The target is phospholipase D from Pseudomonadota: MLKAICTARHSVHLSAYSFTSPAIVQALIDAHRRSVDVAVVADRKSNLVEDRSGKGRIALDLLSGAGVGVRTIDVYPIHHDKFMVIDGESVETGSFNFTTSAARYNSENAVVMWHVPMVAQAYQQHWQSRFNQGRPWSGQASN

The starting binder was this nanobody, numbered sequentially along its chain: EVQLVESGGGLVQAGGSLRLSCVASGIDVEKNIVAWYRQPPGNERDWVATILQEVIRYADSVKGRFTVSRDNAKNTLYLQMNSLEPEDTATYYCWDLNNDIWGQGTLVTVSS

All structures and binding outcomes here were computed, and none was measured.

Trial 1 made two swaps, Q53D+L97E, and binding was expected to drop sharply relative to the starting design. In CDR2, Q53 had hydrogen-bonded to target R33, and in CDR3, L97 had rested against target I58. The variant could not be placed reliably on the target. A carboxylate beside nonpolar I58 was a plausible liability, but neither swap was tested alone.

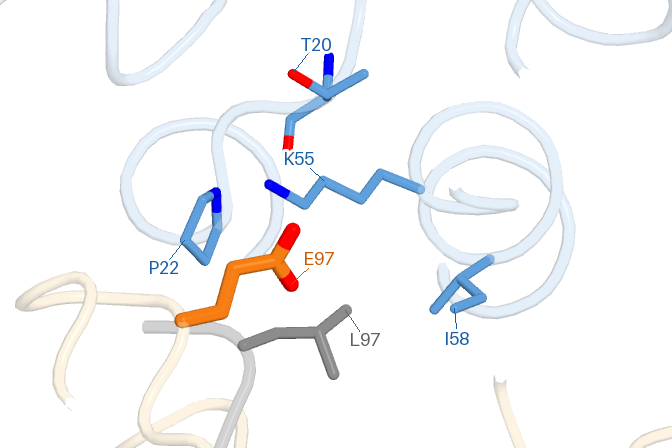
L97E near target P22, K55 and I58, with the old side chain in gray, the new one in orange and target residues in blue. Each close-up shows one of several predicted models, with close polar atoms joined by dashes; the text goes by what most predictions agree on, which may be fewer bonds.

In trial 2, L97M, placed in the starting design, left predicted binding about where it was. Methionine kept the contact with target I58 and also reached P22 and K55, while binder W95 picked up I58. A flexible nonpolar chain apparently served as well as leucine, but the extra contacts brought no clear benefit, and L97 stayed.

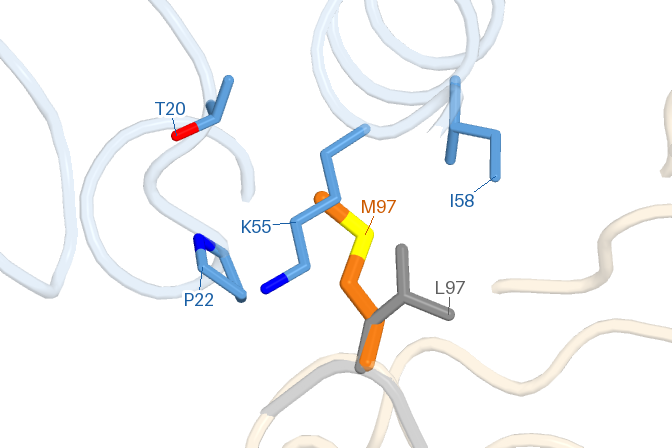
L97M beside target T20, P22, K55 and I58.

The predicted effect of V55I in trial 3 was that binding got stronger. This CDR2 valine had lain against L62, G65 and A66 on a target helix. Isoleucine kept all three and extended to target I29, so its extra carbon probably filled more of this nonpolar patch. The variant became the current lead.

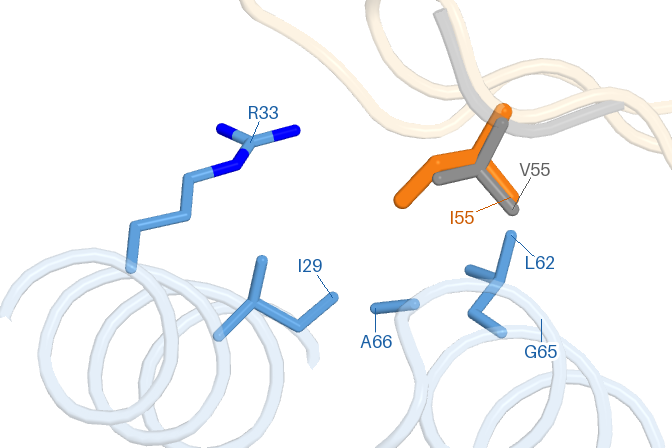
V55I among target I29, L62, G65 and A66.

With T50P in trial 4, predicted binding came out weaker than for the current lead. T50, in CDR2, had touched target I58 and L62, whereas proline met only I58. Binder W47 also lost target I58, and binder R57 lost target G65. Proline's ring and missing backbone NH may have distorted the strand that positioned these side chains. T50 was kept.

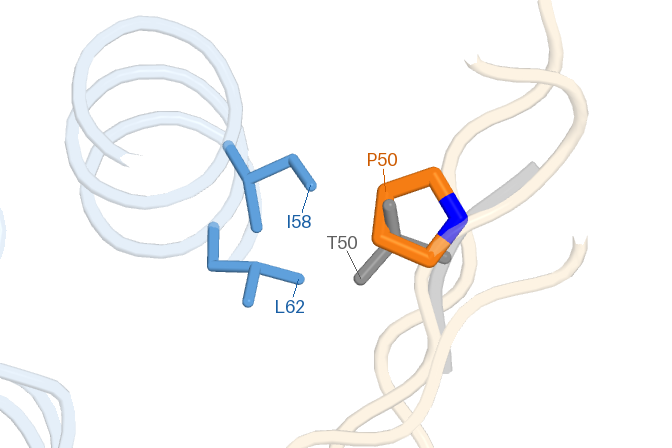
T50P next to target I58 and L62.

For A59S in trial 5, the predicted binding outlook was neutral. Neither alanine nor serine at this CDR2 position made lasting contact with the target, so the added hydroxyl apparently had little to offer. The salt bridge from binder D100 to target K55 disappeared without evident cost. The swap was not carried forward.

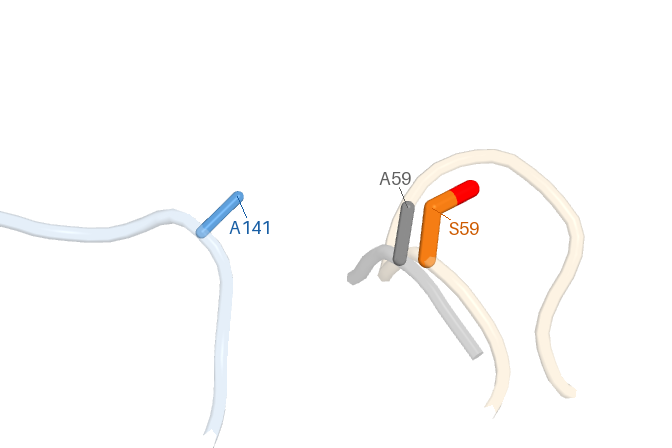
Binder swap A59S shown with target A141.

In trial 6, L97P left the binder's modelled hold far looser than in the current lead. There, L97 had leaned on target K55 and I58, but proline touched only P22. Binder I33 gained target Q26, while binder L52, I55 and R57 lost target L62, I29 and G65, respectively. A short, rigid residue in CDR3 may have altered how the whole binder sat, and the swap was dropped.

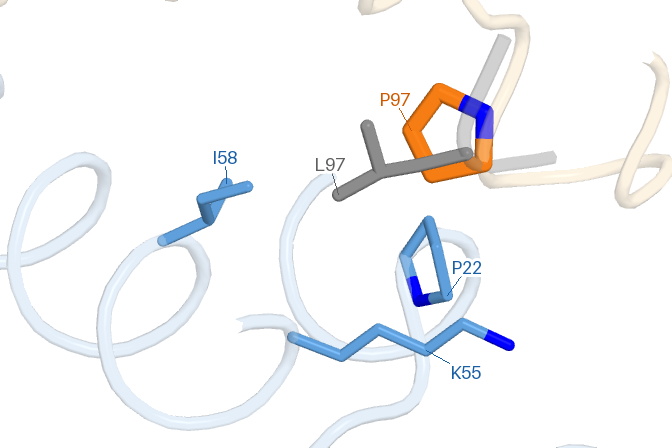
L97P with target P22, K55 and I58.

Trial 7 combined I55V+D100E, and binding was expected to fall far below that of the current lead. Valine again failed to reach target I29. In CDR3, glutamate preserved the salt bridge to target K55 and also lay along its side chain. Binder L97 gained target P22, but binder N98 lost its hydrogen bond to target Q26. Undoing trial 3 probably accounted for part of the decline, though the share due to D100E was not isolated. Neither swap was kept.

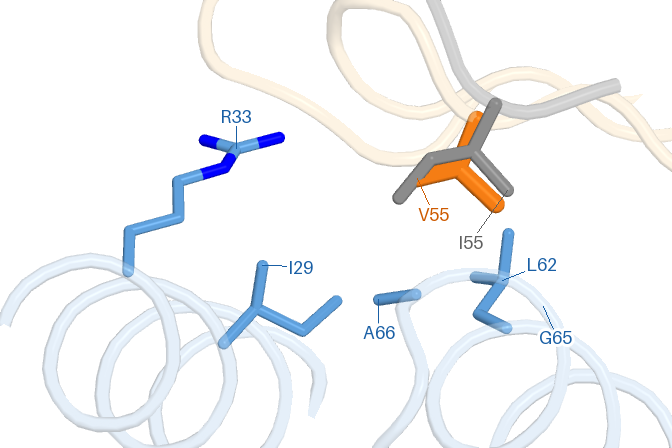
I55V facing target I29, L62, G65 and A66.

In trial 8, K31W+T50D, placed in the current lead, shifted predicted binding very unfavorably. K31, in CDR1, had made a backbone hydrogen bond to target Q26, and T50 had sat against target I58 and L62. No dependable bound structure emerged. A short carboxylate might have fitted poorly against those nonpolar residues, or the bulky tryptophan might have disturbed CDR1. The trial could not separate these possibilities, and both swaps were discarded.

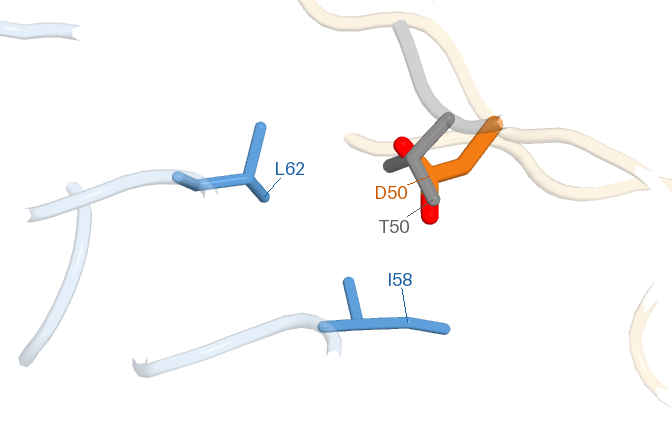
T50D alongside target I58 and L62.

The expected effect of R57Q in trial 9 was that binding got weaker. The binder's R57, in CDR2, had lain across target D61 and G65 and hydrogen-bonded to the backbone of target S138. Glutamine retained only the D61 contact. Arginine's reach probably mattered, and its positive charge may also have suited the acidic D61. It remained in the current lead.

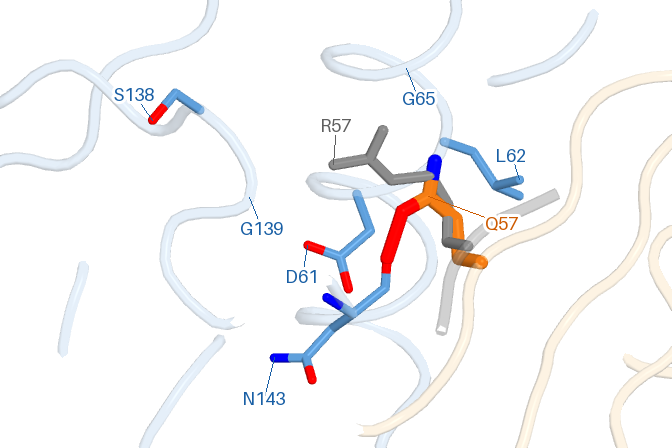
Binder swap R57Q near target D61, G65 and S138.

With Q53W in trial 10, predicted binding came out stronger than for the current lead. Glutamine's hydrogen bond to target R33 gave way to an indole ring spread over target Q26, I29 and R33. Covering this helix face, including the nonpolar parts of its polar side chains, seemed to be worth more than the hydrogen bond. The bridge from binder D100 to target K55 was lost as well, yet this variant became the current lead.

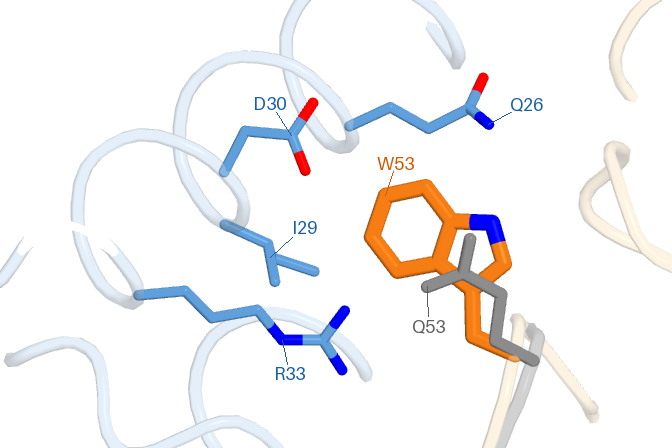
Q53W against target Q26, I29, D30 and R33.

For T50E in trial 11, the predicted binding outlook was neutral. Glutamate kept target I58, gave up L62 and formed a salt bridge with target R57, but also came close to the negative charge of target D61. Binder W47 moved from target I58 to target R57, and binder D100 regained target K55, while binder R57 and D60 lost target G65 and Q140. Gains and losses appeared to cancel. The position could evidently tolerate an acid, perhaps when it was long enough to reach a positive partner. T50 stayed.

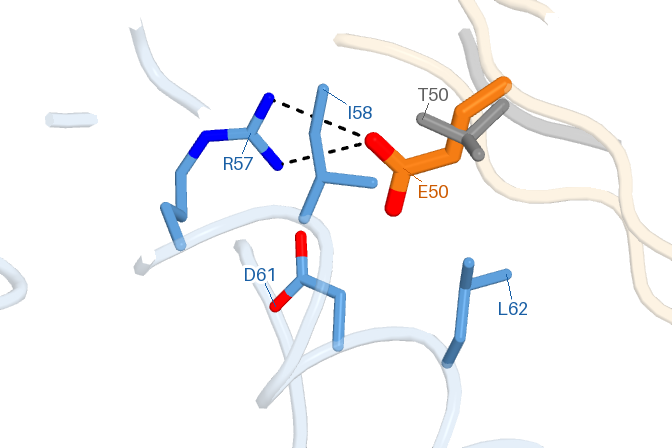
T50E among target R57, I58, D61 and L62.

In trial 12, E54Y left the modelled hold essentially as it was. This CDR2 glutamate had formed a salt bridge with target R33, and tyrosine rested against the same arginine instead. Binder W53 shifted from target R33 to D30, and binder D60 lost target Q140. Arginine can pair with either a carboxylate or an aromatic ring, and here the two seemed interchangeable. E54 was retained.

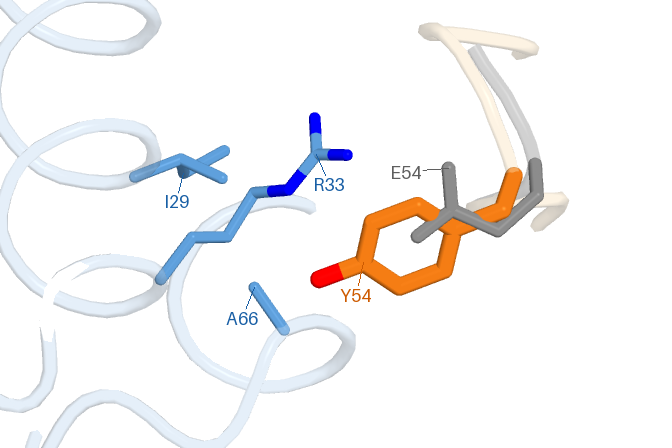
E54Y beside target I29, R33 and A66.

Trial 13 paired A35K+L97F, and binding was expected to decrease steeply relative to the current lead. A35, in CDR1, had only grazed target I58, while L97 had contacted target K55 and I58. The variant's position on the target was too uncertain to read contacts from. Both swaps added bulk near I58, and lysine added a charge, so crowding or a buried charge could have been responsible. Neither swap could be blamed individually, and neither was kept.

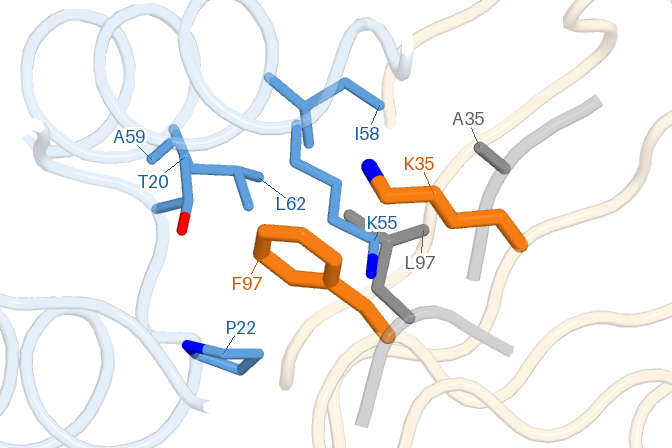
L97F and A35K with target P22, K55, I58 and L62.

In trial 14, W53Y+W95Y, placed in the current lead, shifted predicted binding favorably. Y53 kept tryptophan's contacts with target I29 and R33 and formed hydrogen bonds to target Q26 and D30. In CDR3, W95 had touched target S53, K55 and I58, whereas Y95 touched only K55 but also hydrogen-bonded to it. Binder Y37 gained a hydrogen bond to the backbone of target S53, and target R57 gained a contact with binder W47 and a salt bridge with binder D60. The binder's own R57 lost target G65 and its hydrogen bonds to the backbone of target D61 and S138. Rings tipped with a hydroxyl plausibly suited these partly polar sites, though this trial alone could not divide the credit. The pair entered the current lead.

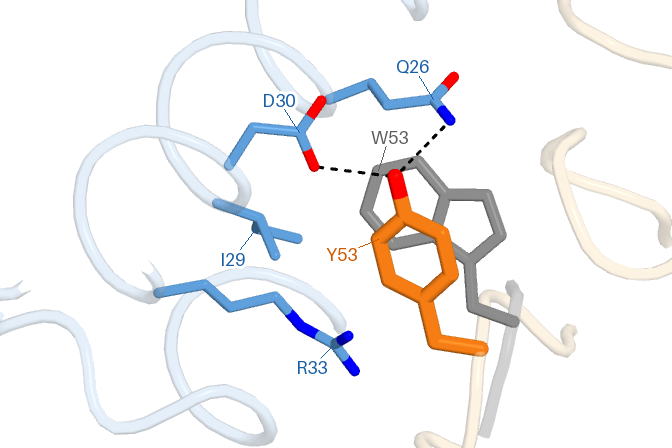
W53Y next to target Q26, I29, D30 and R33.

The computed effect of Y95W in trial 15 was that binding got weaker. Tryptophan recovered contacts with target S53 and I58 but gave up the hydrogen bond to target K55. Binder W47 and D60 both lost target R57. Binder K63 moved away from that like charge and touched target N143, which evidently did not compensate. Because Y53 was unchanged, this trial showed that Y95 itself contributed, probably through its hydroxyl and the fit it allowed nearby. Y95 was kept.

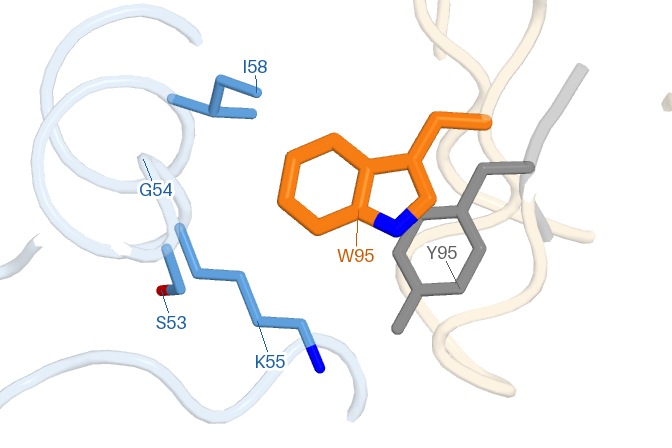
Y95W with target S53, G54, K55 and I58.

The best design was that of trial 14, which carried Q53Y+V55I+W95Y relative to the start. It was predicted to bind far better than the starting nanobody, with a confidently modelled interface.

Its sequence was: EVQLVESGGGLVQAGGSLRLSCVASGIDVEKNIVAWYRQPPGNERDWVATILYEIIRYADSVKGRFTVSRDNAKNTLYLQMNSLEPEDTATYYCYDLNNDIWGQGTLVTVSS

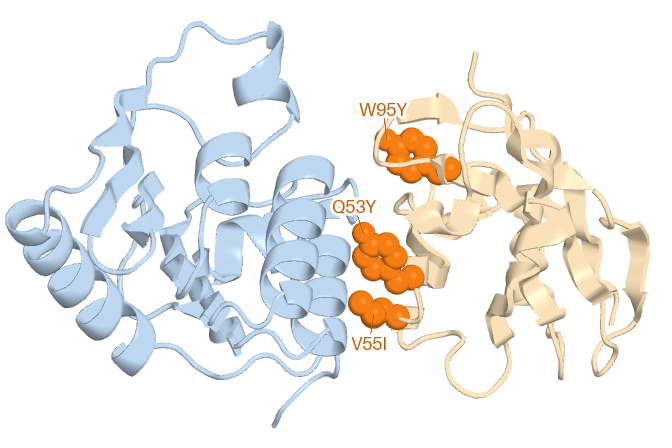
The final complex, with the target in pale blue, the binder in pale orange and the side chains that differ from the start as orange spheres.

Overall, the predictions favored a binder that covered the target's helical patch around P22, I29, I58 and L62 and offered polar partners at its rim. Binder position 55 did better with isoleucine than valine, reaching target I29 as well as L62, G65 and A66. Position 53 favored an aromatic ring over target I29 and R33, and position 95 favored tyrosine, which could hydrogen-bond to target K55. Position 97 accepted leucine or methionine against target I58, position 57 preferred arginine to glutamine beside target D61, and position 50 accepted threonine or glutamate. Binder I33, Y37, W47 and L52 supplied further packing but were never varied. Positions 54 and 59 tolerated the swaps tried, and the salt bridge from binder D100 appeared dispensable.

The predictions argued against proline at binder positions 50 and 97. They also suggested caution with unpaired charges or extra bulk near target I58, although that evidence came only from paired swaps. More contacts did not by themselves improve predicted binding, and the favored side chains were those whose size and polarity matched the surface they faced.